# Interface edits in a minibinder against a bacterial cytoplasmic protein

Target, a bacterial cytoplasmic protein: MDLNQLVKQMIAFNKAVSDDNFRALTAAHEQTDRMVKQFWEKSPLFPDEGKKAVADWTKTHKKFCDDFKSRVDHNFQEAEYYFGNPKPTDK

Starting minibinder, 79 residues: SNNKKLMIEEMLFAILVELIQIAVGADNGSDKEELLKRAENALEQAKEVYEEIDPDDKQLKRIARILISISKKLIKKLN

This is the structural model for those sequences.
């Protein structure tokens, strides 16, 4: 296995780890959204004006995370292109 | 930068999750002493994160203050 193939395997591994981490993060965010909706309608601990602020923030936070994931994916695509582009002159 | 803002937002989100779990545990009759330790830790974390937030990010500073307030209310409830 040559150096280029080792680098390609490292990129693919790190991409898979990144995808798994974001999948887990997304699942956690979805579970939390369900808990927030169930808990905060009945809780005396959370004032009504704070409820909207937190709800708006969790939506904005999800968008921010999605945008960050897109940038990370773009970086992996560029790395895969850079190291995936040898041009042998024969077969 | 965007990387620091993302890290701060994830820390605040983790604190929110912890506070919800503490509140659910309190409603379910879980061990109050353990929940109190967790609430005190969440309060400390929220105060630390608050100090790292860009002074101009008024929305995020407000979120951190709300989490601090909820932490204090949970601590009072669990005593």
């Amino acid at each position: 296995m040559d150096l280029n193939q080792l680098v390609k395997q490292m990129i693919a591994f790190n991409k898979a780890v990144s995808d798994d981490n974001f999948r887990a993060l997304t699942a956690a965010h979805e579970q939390t959204d369900r808990m927030v909706k169930q808990f905060w309608e009945k809780s005396p601990l959370f004032p009504d004006e704070g409820k909207k602020a937190v709800a708006d923030w969790t939506k904005t936070h999800k968008k921010f995370c999605d945008d960050f994931k897109s940038r990370v994916d773009h970086n992996f695509q560029e790395a895969e292109y850079y190291f995936g582009n040898p041009k042998p002159t024969d077969k | 930068s965007n990387n620091k803002k993302l890290m701060i937002e994830e820390m605040l989100f983790a604190i929110l999750v912890e506070l919800i779990q503490i509140a659910v545990g309190a409603d379910n009759g879980s061990d109050k002493e353990e929940l109190l330790k967790r609430a005190e830790n969440a309060l400390e974390q929220a105060k630390e994160v608050y100090e790292e937030i860009d002074p101009d990010d008024k929305q995020l500073k407000r979120i951190a203050r709300i989490l601090i307030s909820i932490s204090k209310k949970l601590i009072k409830k669990l005593n």

The target site is largely helical and rich in aromatic residues. Binder helix 1 runs from target F64 and F68, past H61, W57 and T32, to F39 and W40. Binder helix 3 lies against target G50, A53, V54 and W57 and reaches the loop bearing L45 and F46.

All structures and effects on binding described here are computed predictions, not measurements. Each mutant is made from the best design so far, called the baseline, and compared with it.

## 1. A23L and K73R

Carrying A23L and K73R, the binder is predicted to bind like the baseline, and neither edit is kept. In helix 1, L23 meets target F46 where alanine met F39. In helix 3, R73 rests on target L45 and hydrogen-bonds to its backbone, whereas lysine only grazed that loop.

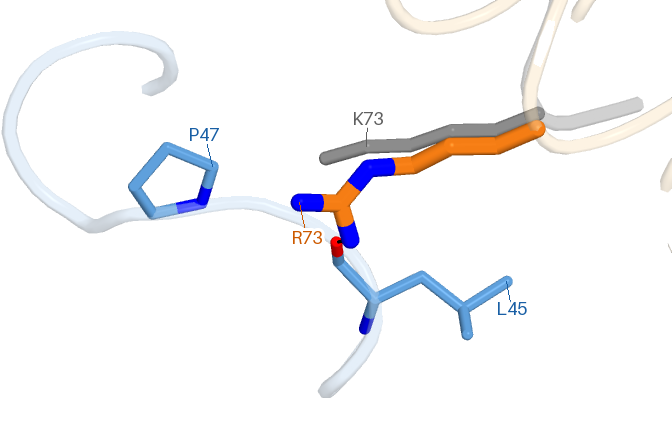
K73R near target L45 and P47, with the old side chain in gray, the new one in orange and target residues in blue. Dashes in these pictures mark polar contacts in a single prediction; some don't hold up in repeat predictions, and the text doesn't count them.

## 2. N2E

Modelled engagement of the target by the N2E mutant is unchanged, so the baseline stands. At the start of helix 1, asparagine brushes target F64 and R71. Glutamate finds no stable partner, although its charge complements the arginine. Elsewhere, binder K73 gains a hydrogen bond to the backbone of target L45.

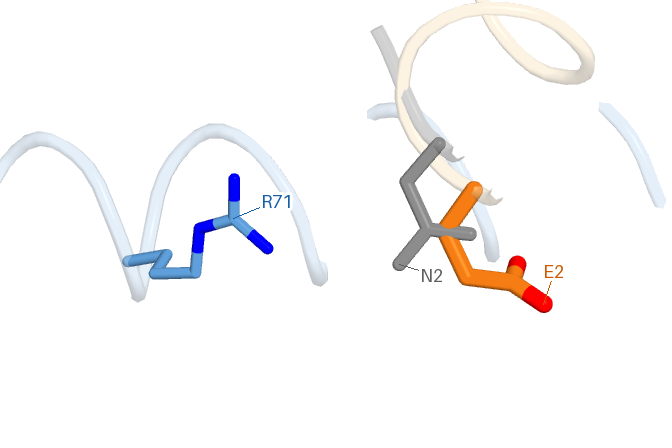
N2E with target R71.

## 3. E10T and I63Y

For the E10T/I63Y mutant, predicted affinity declines sharply, and the pair is dropped. In the baseline, binder E10 lies against target L25 and hydrogen-bonds to H61, while binder I63 sits on target A53, V54 and W57. The mutant cannot be placed reliably on the target. Threonine may be too short, or tyrosine too bulky, but the effects cannot be separated.

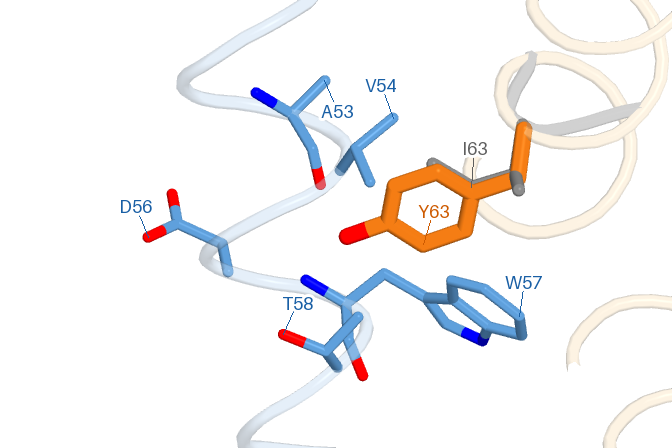
I63Y, with the mutant superimposed on the baseline pose, near target A53, V54 and W57.

## 4. A23L

With A23L alone, computed binding holds steady, and alanine stays. Leucine contacts target F39 just as alanine does, so extra hydrophobic bulk appears to be tolerated here without being needed.

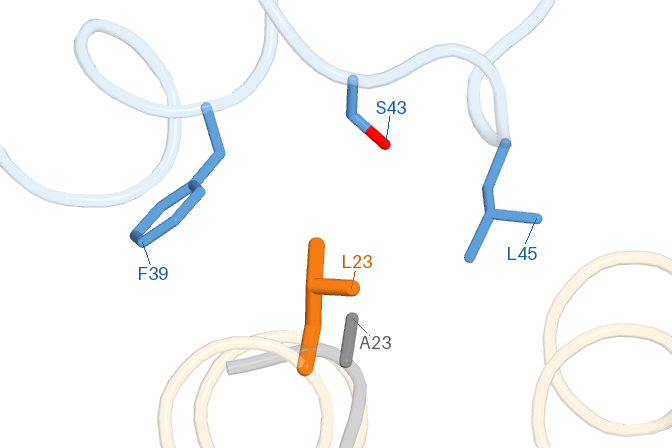
A23L with target F39, S43 and L45.

## 5. K5E and A23L

Against the baseline, K5E with A23L likely ties on predicted binding and is not retained. Binder residue 5 leans on target F64 with either charge, perhaps through the aliphatic part of its side chain. L23 now reaches target F39, L45 and F46, and binder I20 gains target W40, but the broader packing brings no evident benefit.

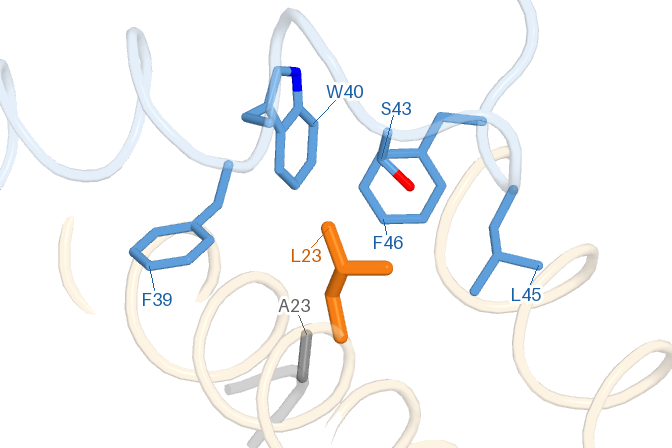
A23L with target F39, W40, L45 and F46.

## 6. N2D and E9G

Carrying N2D and E9G, the binder is predicted to bind better and becomes the baseline. Where asparagine made only glancing contact, D2 settles against target F64 and F68 and forms a salt bridge with R71. G9 gives up the glutamate's hydrogen bond to target H61, and binder I20 gains target W40. Since N2E formed no such bridge, the shorter aspartate may position its charge better, although E9G could also contribute.

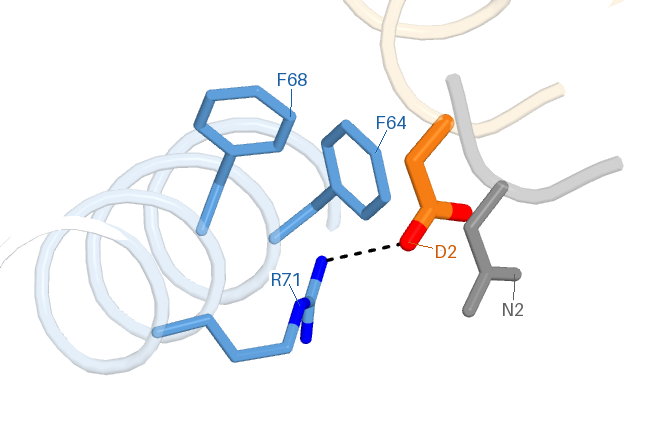
N2D with target F64, F68 and R71.

## 7. L6E and I66V

Modelled engagement by the L6E/I66V mutant falls steeply, and both edits are discarded. Binder L6 spans target F64 and F68, whereas glutamate keeps only F64. In helix 3, the smaller V66 loosens the contact with target G50. Binder K5 also loses target F64, and binder E10 loses its hydrogen bonds to target H29 and H61, though contacts appear at target A28 and F39. A charge against the aromatic patch plausibly unsettles helix 1, but I66V may share the blame.

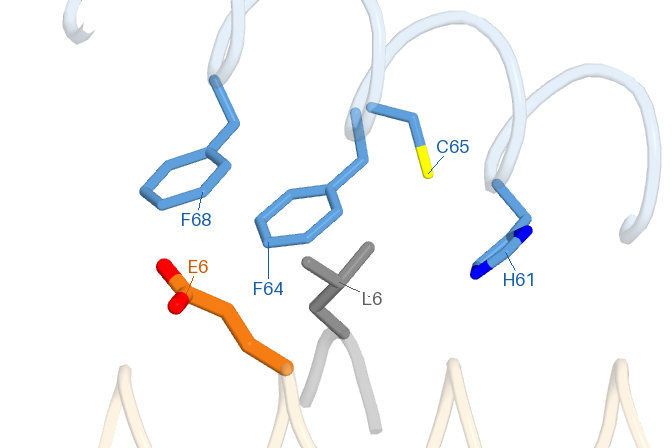
L6E with target H61, F64, C65 and F68.

## 8. N3K

For the N3K mutant, predicted affinity holds steady, and the baseline is unchanged. Asparagine rests on target F68 while lysine only skims it, suggesting that little depends on the asparagine's contact.

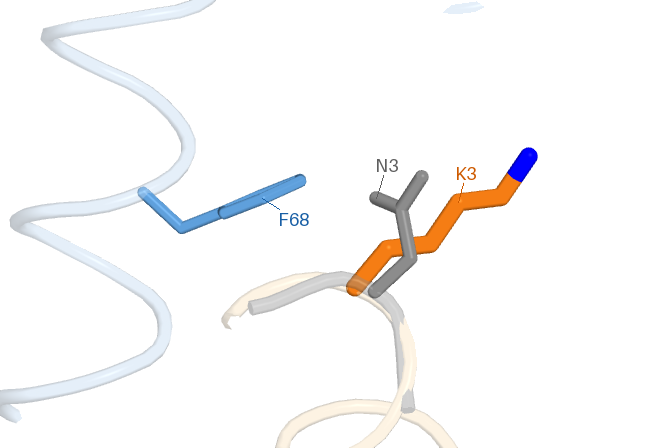
N3K with target F68.

## 9. L74I

With L74I, computed binding stays level with the baseline, which keeps its leucine. The β-branched isoleucine all but loses the helix 3 contact with target L45, so that contact seems peripheral.

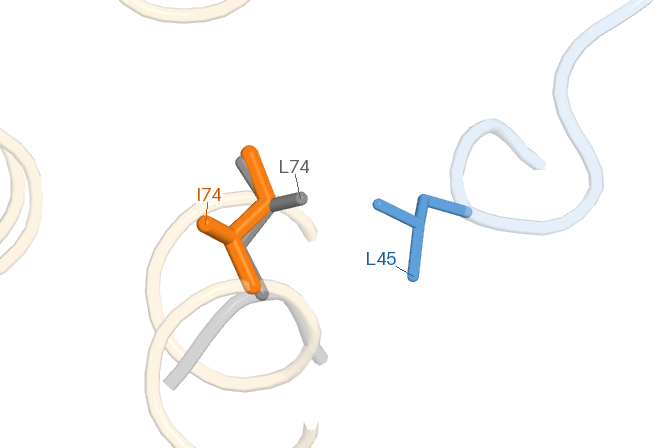
L74I with target L45.

## 10. E10S and V24F

Against the baseline, E10S with V24F likely loses on predicted binding and is set aside. Binder E10 contacts target L25 and hydrogen-bonds to H29 and H61, whereas serine scarcely reaches H61. F24 meets target F39 as valine did, and binder F13 loses target T58. The missing hydrogen bonds are a plausible cause, though V24F is not tested alone.

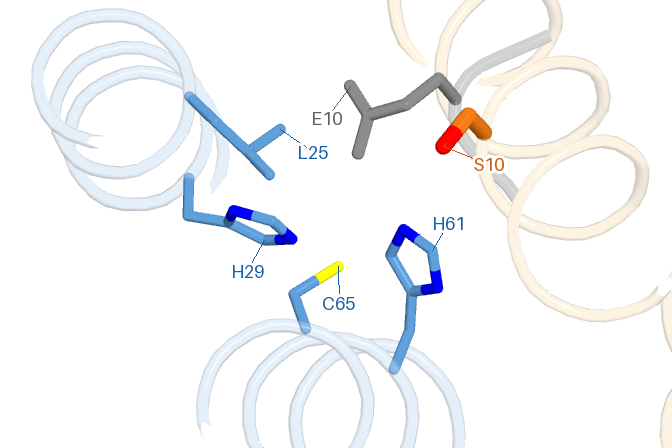
E10S with target L25, H29 and H61.

## 11. L12R and L74F

Carrying L12R and L74F, the binder is predicted to bind far worse, so the baseline stands. Binder L12 covers target W57, and binder L74 touches target L45. No dependable bound arrangement emerges for the mutant. Arginine may be a poor substitute for compact hydrophobic packing on the tryptophan, or phenylalanine may crowd the loop.

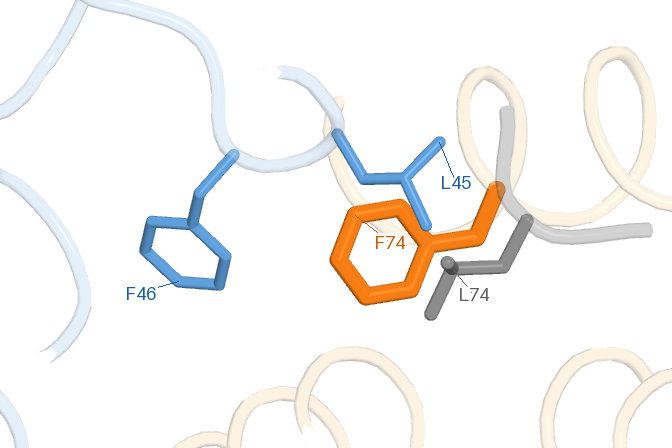
L74F with target L45 and F46.

## 12. F13E

Modelled engagement by the F13E mutant strengthens, and the edit joins the baseline. In the middle of helix 1, phenylalanine contacts target H29, T32, W57, T58 and H61. Glutamate stays against T32, W57 and H61 and adds a hydrogen bond to T32. Lined with histidines and threonines, this part of the target may suit a flexible polar side chain better than a large ring.

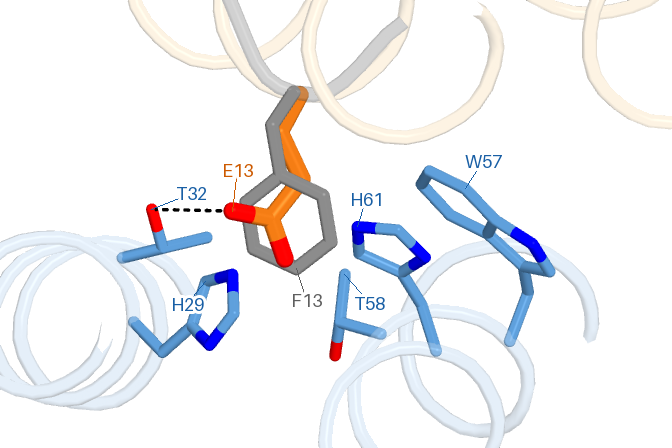
F13E with target H29, T32, W57, T58 and H61.

## 13. E10L and L74H

For the E10L/L74H mutant, predicted affinity declines, and neither edit is kept. L10 lies against target L25 and H61 but cannot hydrogen-bond to H29 or H61. Binder E13 takes over those bonds while losing target W57. Binder residue 74 stays marginal, grazing target F46 instead of L45. The pattern suggests that E13 cannot fully stand in for E10, although a cost from H74 is not excluded.

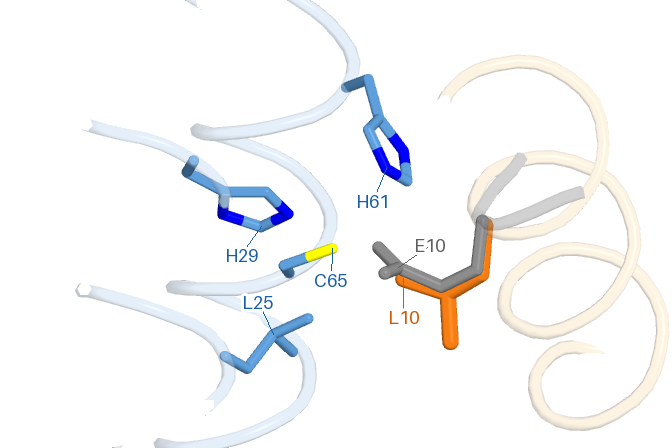
E10L with target L25, H29 and H61.

## 14. N3M and I70D

With N3M and I70D, computed binding improves over the baseline, and both are carried forward. M3 contacts target F68 as asparagine did. In helix 3, D70 keeps the isoleucine's contact with target F46 but not W40, and binder K73 gains target P47. Methionine may suit the aromatic ring better, but the contacts do not clearly explain the gain or assign it to either edit.

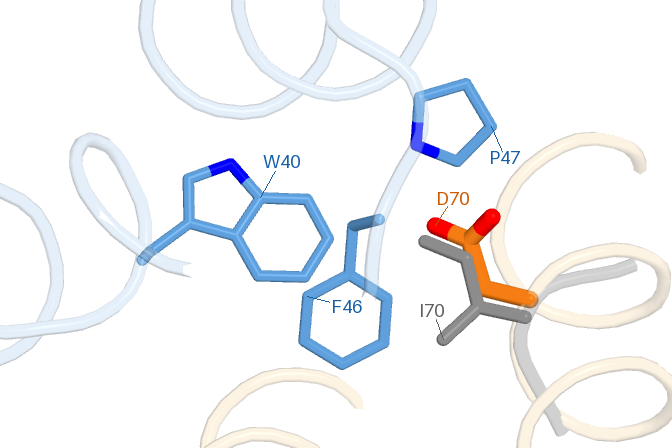
I70D with target W40, F46 and P47.

## 15. L16M

Against the baseline, L16M likely loses heavily on predicted binding, and leucine stays. Binder L16 bridges target W40 and V54, whereas methionine contacts V54 and W57. The surrounding packing shifts: binder E13, Q21 and I63 lose target T32, M35 and V54, respectively, while binder E13, L19 and I20 gain target H61, W40 and V36. The branched shape of leucine appears to matter here, beyond its hydrophobicity.

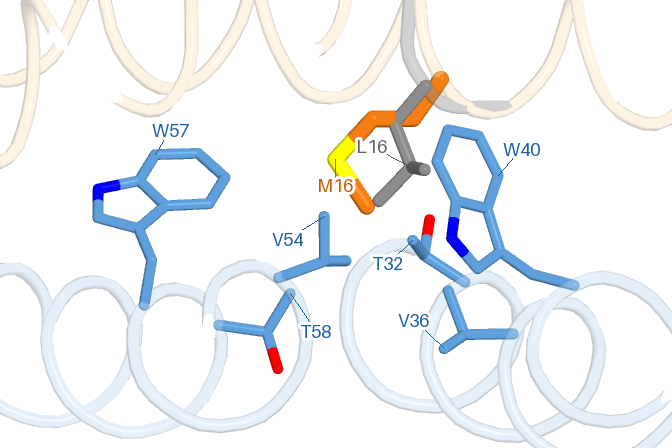
L16M with target V36, W40, V54 and W57.

## 16. E13Y and E52D

Carrying E13Y and E52D, the binder is predicted to bind worse, and the pair is dropped. Y13 keeps the glutamate's contacts with target T32 and W57, adds H29, T58 and H61, and hydrogen-bonds to D33. Binder residue 52, in helix 2, has no lasting target contact in either form. The richer contacts do not explain the loss. It agrees with the earlier preference for glutamate over an aromatic ring at position 13, though E52D could act indirectly.

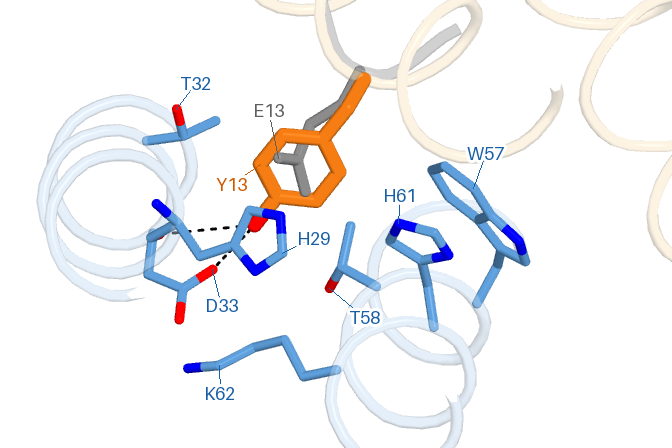
E13Y with target H29, T32, D33, W57 and H61.

## The best design and what the predictions favor

Best design overall: SDMKKLMIGEMLEAILVELIQIAVGADNGSDKEELLKRAENALEQAKEVYEEIDPDDKQLKRIARILISDSKKLIKKLN

This design carries N2D, N3M, E9G, F13E and I70D. Its interface is modelled with confidence, and it is predicted to bind far better than the starting design.

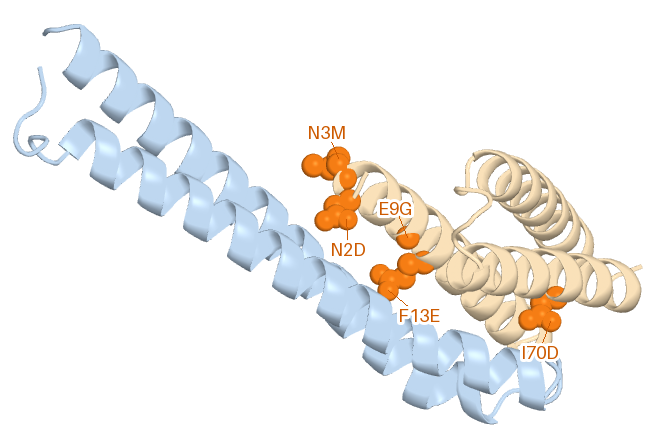
The final complex, with the target in pale blue, the binder in pale orange and side chains that differ from the start as orange spheres.

The predictions favor a hydrophobic core with well-placed acidic residues. Binder L6 covers target F68, binder L12 and I63 meet target W57, and binder L16 fits against target W40 and V54, with binder V17, I20 and V24 extending the nonpolar face. Among the acids, binder D2 pairs with target R71, binder E10 hydrogen-bonds to target H29 and H61, and binder E13 lies against target T32 and W57. D2 with G9, and M3 with D70, are supported only as pairs.

The predictions argue most directly against methionine at binder position 16, and they also disfavor aromatic rings at 13. With less certainty, because the edits came in pairs, they discourage replacing E10, placing a charge at 6 or 12, and enlarging 63. Extra contacts at 23 and 73 bring no expected gain, so side-chain fit appears to matter more to this target than the extent of contact.